The target is a DUF4358 domain-containing protein from Eubacteriales.

Target sequence: MTSSVKYIRRACCGALAILSLTACGKSSMSLDPAETVEQMKDKLTFTDQMTVVDMEGALRIYGVDEALVSDCAALRGSGATAENFSVWKTANEQDAEELEDQLENFLQSWIDGYSDYKPEEVPKLESAVLTQEDHYVILCVSADNEAAETYIDDLLDA

Starting binder sequence: GLESLEEYEGPFMLFNIYQLIKKQPSTDEEVQEFFQLIRNSDFPEEDKQEAIEAIRELVRKQQQ

Folding the sequences together gives this model.
Amino acid sequence: MTSSVKYIRRACCGALAILSLTACGKSSMSLDPAETVEQMKDKLTFTDQMTVVDMEGALRIYGVDEALVSDCAALRGSGATAENFSVWKTANEQDAEELEDQLENFLQSWIDGYSDYKPEEVPKLESAVLTQEDHYVILCVSADNEAAETYIDDLLDA
Amino acid sequence: GLESLEEYEGPFMLFNIYQLIKKQPSTDEEVQEFFQLIRNSDFPEEDKQEAIEAIRELVRKQQQ
Repeated sequence: MTSSVKYIRRACCGALAILSLTACGKSSMSLDPAETVEQMKDKLTFTDQMTVVDMEGALRIYGVDEALVSDCAALRGSGATAENFSVWKTANEQDAEELEDQLENFLQSWIDGYSDYKPEEVPKLESAVLTQEDHYVILCVSADNEAAETYIDDLLDA
Repeated sequence: GLESLEEYEGPFMLFNIYQLIKKQPSTDEEVQEFFQLIRNSDFPEEDKQEAIEAIRELVRKQQQ
């Protein structure tokens, strides 16, 4: 074993970027999208008037493939800001990976749209938190995405 | 004419109306119908006025 890592699996040089890290995800993670949205509404920083949206509404807003989605919920704004928040559950991690890609497309589409409509909102979209953990995806566009990333990281570690 | 204005009411309405007009230039009558829809909404008056002004500028650029 080299001095950088004492674990036997970390003897391969250059092949492992995470020698001191365990690949332990929380395989038993369980989030309820609707409850998560309610909890995060008070923690996240929004300047818009935010309203809770159920799964049917969220699917319509984000235009994602509903076949990937087992459950979801969102916070919606008025469109005067680009602010939004959504929590997604899929059947498996592969579906979550594809859903994350579709939500990246949503973000790029809105960057284009707000660049013309309200360019002052574009930094919020460019710094959006979009992350996958296990079979969940979370997207946050807020007035303080650095704080949002911290809250979302804490949520996903719980 | 417009198919149905009801499909543009709801979440993110102010942005969605702008995007529709950007994608397909609208007649003066259609633009006035969108303005009426925005004015009749429950959004704050400042947000309505900002959206209307943005649409006017968009339409002006489309006519060049």

Every structure and binding outcome here is a computed prediction, with no measurement behind it.

## Design 1: L14Q and K22E

In the binder's first helix, Leu14 makes a backbone hydrogen bond with target Ser78, and Lys22 forms a salt bridge with target Asp116. Tighter or looser binding after L14Q and K22E?

Result: Far looser, by prediction, so the starting binder remains the working design. The variant cannot be placed reliably. Glu22 would face a like charge, a plausible cause, though Gln14 may contribute.

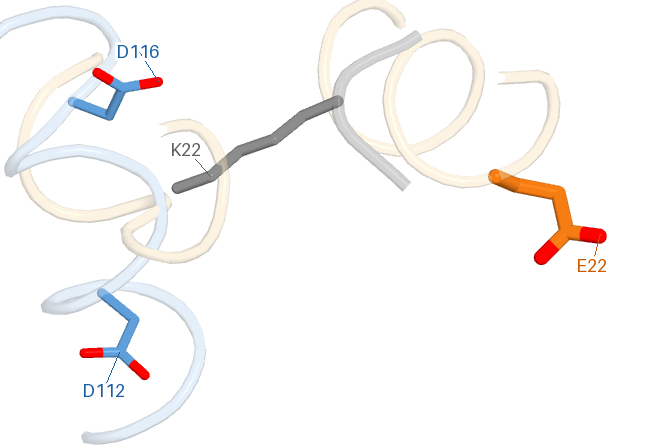
K22E, laid onto the earlier design's pose, near target Asp112 and Asp116, with the old side chain gray, the new one orange and target residues blue. Only one of the repeated predictions is pictured each time, with dashes for its possible hydrogen bonds; the description keeps to bonds found in a majority of the models.

## Design 2: A51V and A54F

In the binder's third helix, Ala51 grazes target Tyr117 and Ala54 rests against it. Should you prioritize A51V with A54F?

Result: No, predicted binding falls, and both alanines stay. No dependable bound structure emerges. Either larger side chain might crowd Tyr117.

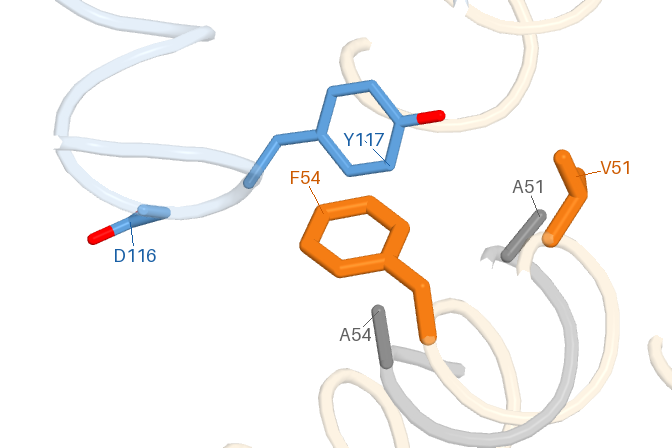
A54F and A51V with target Asp116 and Tyr117.

## Design 3: F12G

Binder loop residue Phe12 contacts target Ile61, Arg76, Gly77, Gly79, Asn84 and Trp110, and its backbone hydrogen-bonds to Gly77. Is the binder improved by F12G?

Result: It appears so in the prediction, and this becomes the working design. Gly12 keeps only the backbone bond, but binder Pro11 gains contact with target Thr51 and Val53, and binder Leu14 with target Ser78. Losing the ring may let the loop settle more closely.

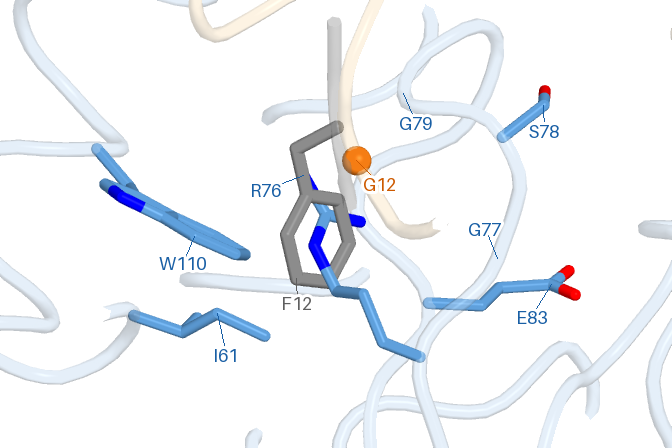
F12G with target Ile61, Arg76, Gly77, Ser78, Gly79, Glu83 and Trp110.

## Design 4: Q24H, F43L and A54K

Among the binder's loop residues, Gln24 has no lasting target contact and Phe43 leans on target Ser78. Binder Ala54 meets target Tyr117. Does binding drop with Q24H, F43L and A54K?

Result: No, predicted binding climbs, and all three edits carry forward. His24 stays off the interface, Leu43 still meets Ser78, and Lys54 lies against Tyr117 while hydrogen-bonding to its backbone. Binder Leu14 trades side-chain contact with target Ser78 for Ala80, and binder Glu50 now sits near the like-charged target Glu120. The lysine's new bond could explain the gain, but no edit is isolated.

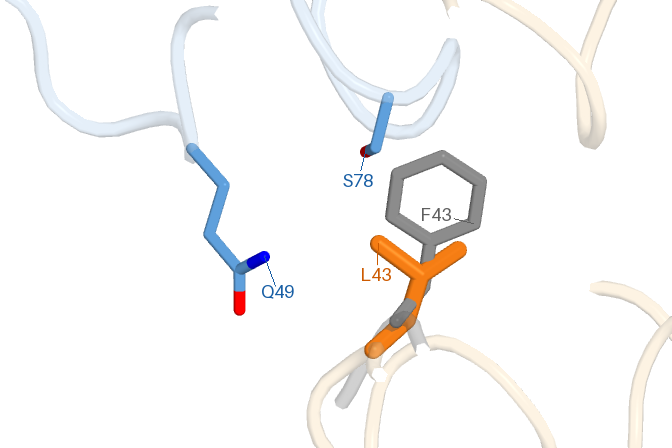
F43L with target Gln49 and Ser78.

## Design 5: K22N

Binder Lys22 lies against target Asp116 and pairs with its charge. Does K22N make a better or a worse binder?

Result: A far worse one is predicted, so Lys22 stays. Shorter and neutral, Asn22 only brushes Asp116. The lost salt bridge is the likely cause, which also fits Design 1.

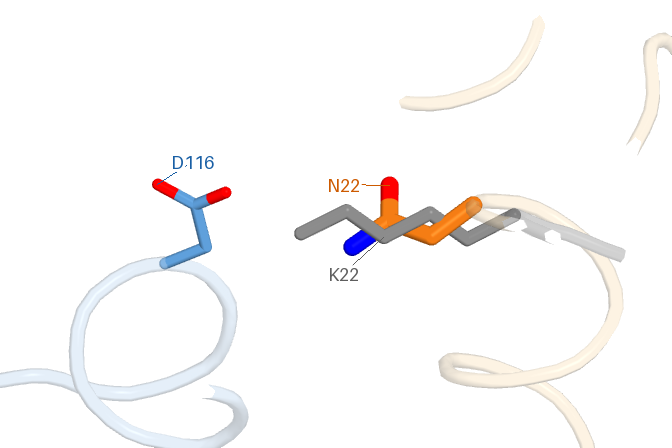
K22N with target Asp116.

## Design 6: L14R and A51L

Binder Leu14 bonds to the backbone of target Ser78 and covers Gly79 and Ala80, while binder Ala51 skims target Tyr117. With L14R and A51L, is binding less or more avid than in the working design?

Result: Far less avid, as computed, and neither edit is kept. The binding arrangement becomes uncertain. Arginine's charge may suit this uncharged target loop poorly, and leucine may be too large at 51.

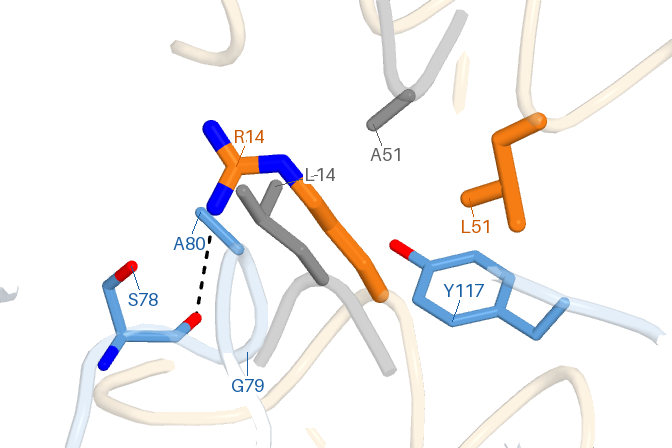
L14R and A51L with target Ser78, Gly79, Ala80 and Tyr117.

## Design 7: A51L

Binder Ala51 has only slight contact with target Tyr117. Tighter or looser binding after A51L alone?

Result: Looser, by prediction, so Ala51 stays. Leu51 makes fuller contact with Tyr117, which does not explain the loss, although its bulk may disturb the helix's fit. The steeper fall in Design 6 suggests that L14R adds harm of its own.

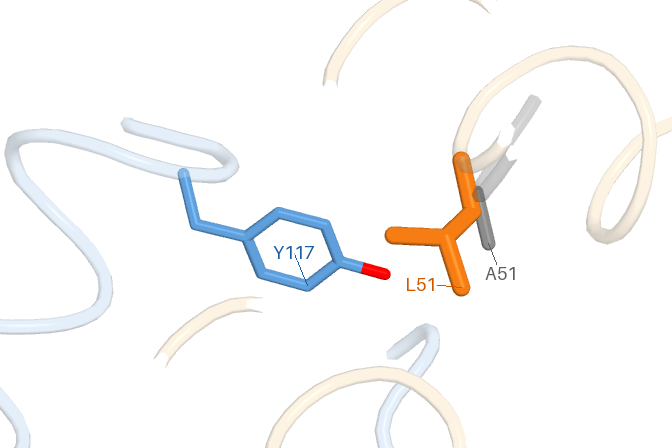
A51L with target Tyr117.

## Design 8: L14F

Binder Leu14 sits over target Gly79 and Ala80, with its backbone bonded to Ser78. Should you prioritize L14F?

Result: There is no particular reason to, since predicted binding is about the same. Leu14 stays. Phe14 preserves these interactions and adds contact with Ser78, while binder Leu43 reaches target Gln49. The site seems to accept this ring without rewarding it.

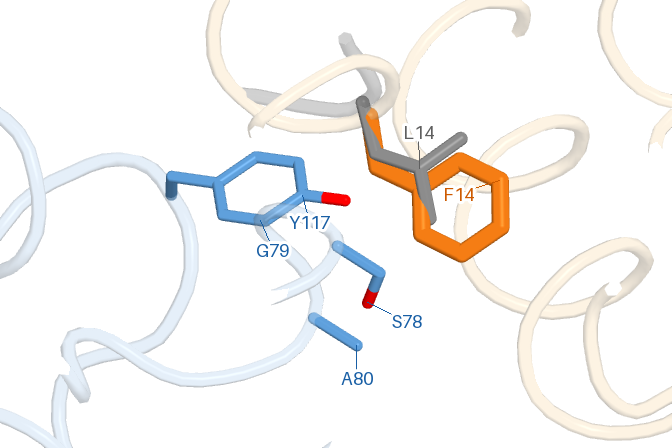
L14F with target Ser78, Gly79, Ala80 and Tyr117.

## Design 9: L43Y

Binder loop residue Leu43 rests on target Ser78. Is the binder improved by L43Y?

Result: It appears not. Predicted binding worsens sharply, and the working design is unchanged. With no trustworthy placement on the target, the cause is unclear.

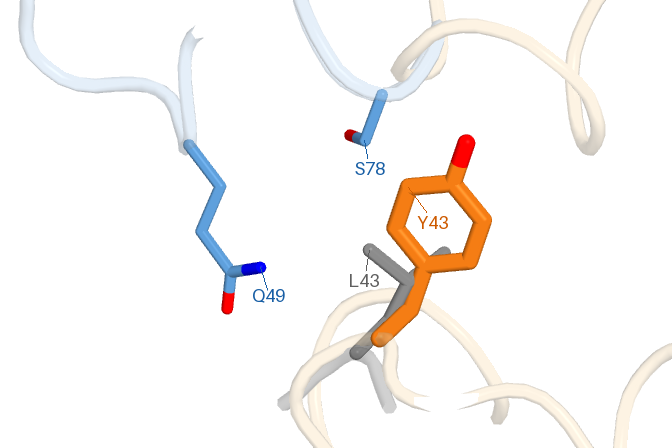
L43Y, laid onto the earlier design's pose, with target Gln49 and Ser78.

## Design 10: F15D and D47V

In the binder's first helix, Phe15 nestles among target Gly79, Trp110, Gly113, Tyr114 and Tyr117. In its third, Asp47 touches target Ala80. Does binding drop with F15D and D47V?

Result: Yes, predicted binding drops steeply, and both edits are discarded. The model finds no convincing complex. Putting a charge into an aromatic pocket is probably costly, though Val47 cannot be cleared.

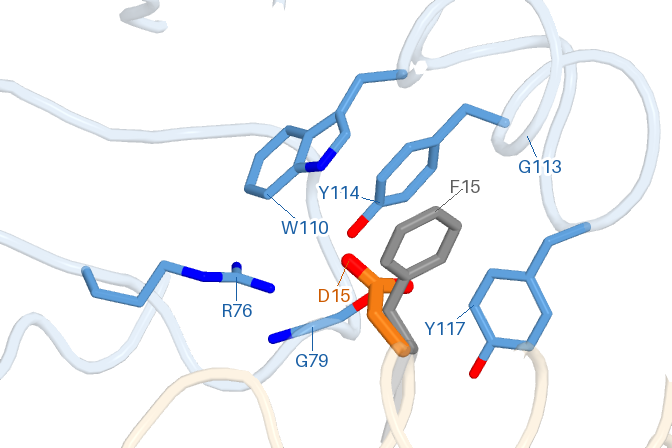
F15D, laid onto the earlier design's pose, with target Arg76, Gly79, Trp110, Gly113, Tyr114 and Tyr117.

## Design 11: N16D

Asn16, in the binder's first helix, just reaches Arg76 on a target strand. Does N16D make a better or a worse binder?

Result: A better one is predicted, and Asp16 joins the working design. It forms a salt bridge with Arg76. Aspartate is close to asparagine in size, so it probably adds attraction without demanding room.

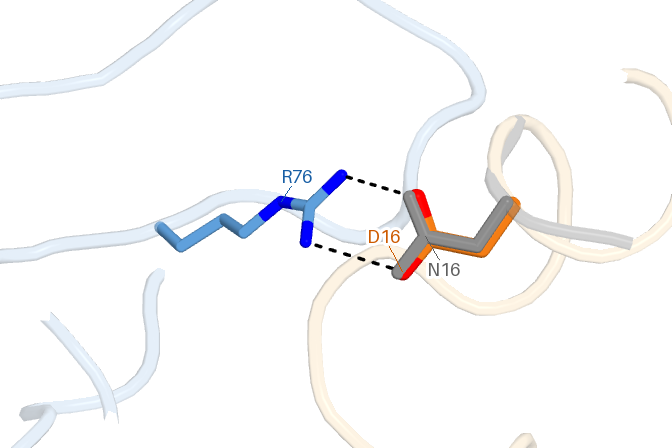
N16D with target Arg76.

## Design 12: P11Y

Binder loop residue Pro11 lies on the target's strand residues Thr51, Val53 and Arg76. Does the P11Y variant bind less or more avidly than the working design?

Result: Less avidly, as computed, so Pro11 stays. Tyr11 keeps those contacts and adds target Ile61. Binder Glu7 pairs with target Arg60 and binder Glu50 presses against target Lys118, but binder Tyr18 loses its hydrogen bond to target Asp116. That loss, or giving up proline's rigidity, may outweigh the gains.

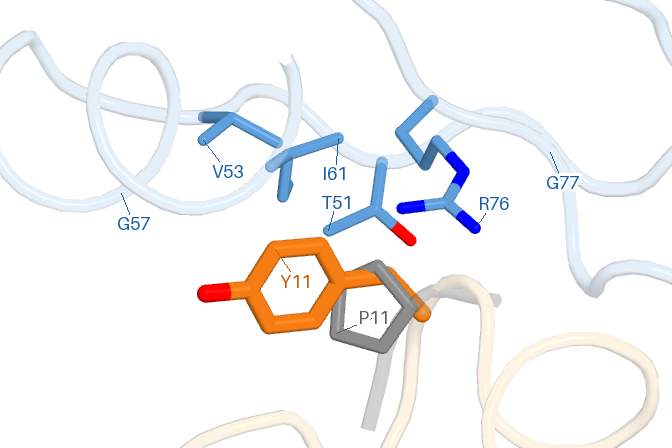
P11Y with target Thr51, Val53, Gly57, Ile61, Arg76 and Gly77.

## Design 13: Q19S, K22R and K54V

Binder Gln19 grazes target Gly113 and Tyr117, and binder Lys22 pairs with target Asp116. Binder Lys54 touches target Tyr117 and bonds to its backbone. Tighter or looser binding after Q19S, K22R and K54V?

Result: Looser, by prediction, and none is kept. Ser19 falls out of contact, Arg22 preserves the salt bridge, and Val54 touches Tyr117 without the hydrogen bond. Binder Glu50 gains contact with target Lys118, while binder Tyr18 loses its bond to Asp116. The missing hydrogen bonds may matter, but no single edit can be blamed.

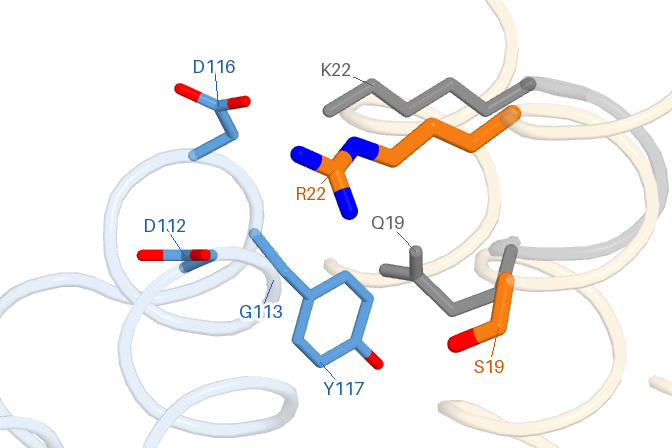
K22R and Q19S with target Asp112, Gly113, Asp116 and Tyr117.

## Design 14: L14W

Binder Leu14 covers target Gly79 and Ala80 and makes a backbone bond with Ser78. Should you prioritize L14W?

Result: No, predicted binding falls a long way, and Leu14 stays. Trp14 touches all these residues and hydrogen-bonds to target Tyr117. However, the backbone bonds from binder residues 12 to 14 to target Gly77 and Ser78 disappear, and binder Phe15 leaves target Gly79. Binder Pro11 and Gly12 bond to target Arg76 instead, and binder Gln19 to target Ser109. Since phenylalanine fits here, the larger tryptophan probably pushes the backbone out of register.

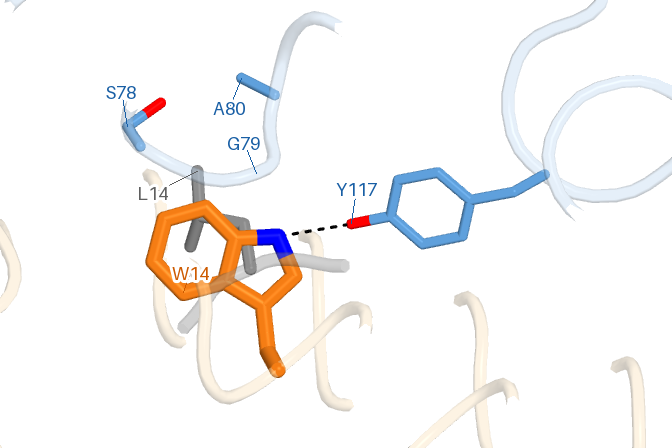
L14W with target Ser78, Gly79, Ala80 and Tyr117.

## Design 15: E50M

Glu50, in the binder's third helix, forms a salt bridge with target Lys118 but also lies near target Glu120. Is the binder improved by E50M?

Result: It appears not. Predicted binding hardly changes, and Glu50 stays. Met50 rests against target Ala80, Tyr117 and Lys118, while binder Tyr18 loses some contact with target Asp116. New nonpolar contact and relief from repulsion may roughly offset the lost salt bridge.

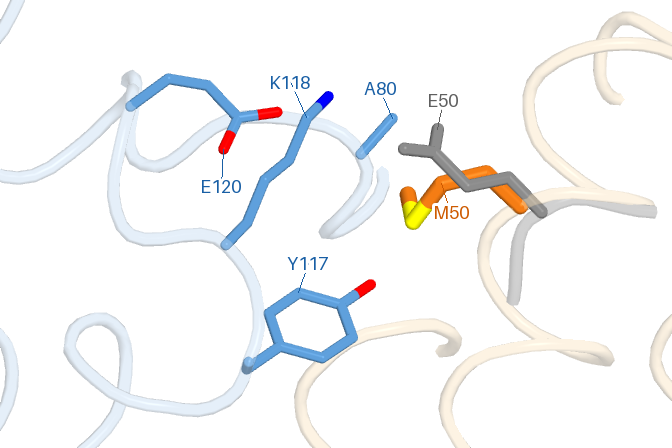
E50M with target Ala80, Tyr117, Lys118 and Glu120.

## Design 16: E3P and L43Y

In the binder's loops, Glu3 makes no steady contact with the target and Leu43 touches target Ser78. Does binding drop with E3P and L43Y?

Result: No, predicted binding climbs, and both edits carry forward. Pro3 remains off the interface, while Tyr43 spans target Gln49 and Ser78. Binder Leu14 shifts from target Ala80 to Ser78 and gains a backbone hydrogen bond to target Tyr117.

L43Y fares very badly in Design 9, which lacks both Asp16 and Pro3. Its effect therefore seems to depend on the surrounding sequence, and neither edit here earns sole credit.

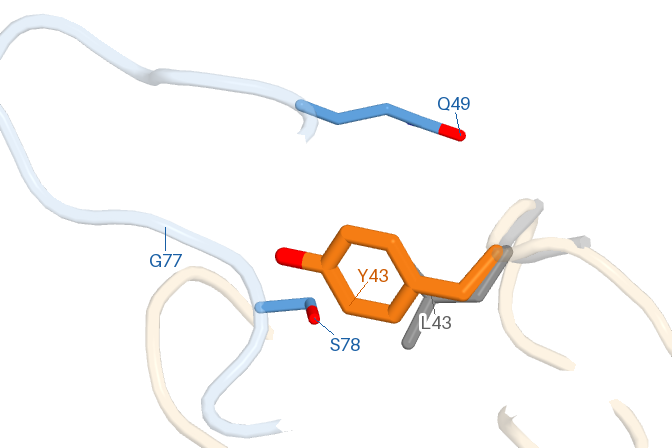
L43Y with target Gln49, Gly77 and Ser78.

## Design 17: E46A

Glu46, in the binder's third helix, has no persistent target contact. Does E46A make a better or a worse binder?

Result: Neither. Predicted binding stays comparable, and Glu46 is retained. Ala46 is also clear of the target, which probably explains the indifference.

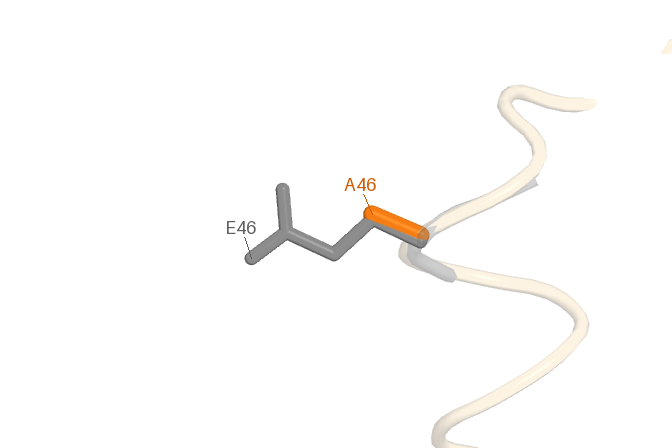
E46A, with no target residue close enough to draw.

## The final design

Design 16 is the best overall, carrying E3P, F12G, N16D, Q24H, F43Y and A54K relative to the start. It is predicted to bind far better than the starting binder, with a confidently modelled interface.

Final sequence: GLPSLEEYEGPGMLFDIYQLIKKHPSTDEEVQEFFQLIRNSDYPEEDKQEAIEKIRELVRKQQQ

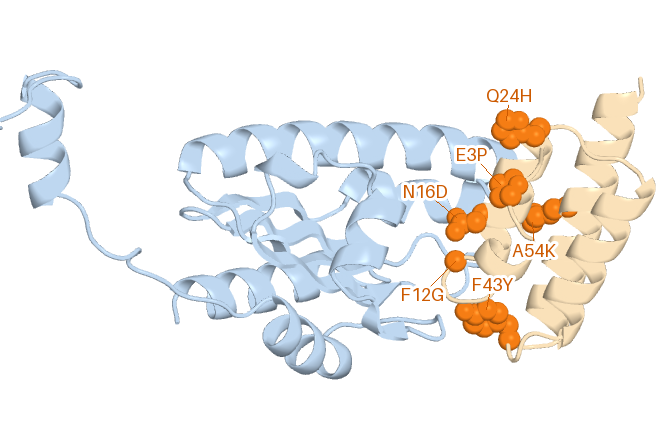
The whole final complex, with the target pale blue, the binder pale orange and side chains that differ from the start as orange spheres.

## What this target wants

The predictions favor binder residues 12 to 14 bonded, backbone to backbone, to target Gly77 and Ser78. Proline at 11 and glycine at 12 suit this stretch better than the aromatic residues tried. Position 14 takes leucine or phenylalanine, while tryptophan fares badly, as do designs containing glutamine or arginine there. Binder Phe15 fills the pocket lined by target Trp110, Tyr114 and Tyr117, although it is never edited alone.

Around this core, the predictions favor an acid at binder position 16 for target Arg76 and a positive side chain at 22 for target Asp116. Binder Tyr18's hydrogen bond to Asp116 also looks worth preserving.

Beside target Tyr117, they favor a small alanine at binder position 51 and, less certainly, lysine at 54. Position 50 accepts glutamate or methionine, and tyrosine at 43 succeeds only in the design that also has Pro3 and Asp16. Above all, the predictions argue against losing the charge at 22 or adding bulk that gains contacts at the expense of existing hydrogen bonds.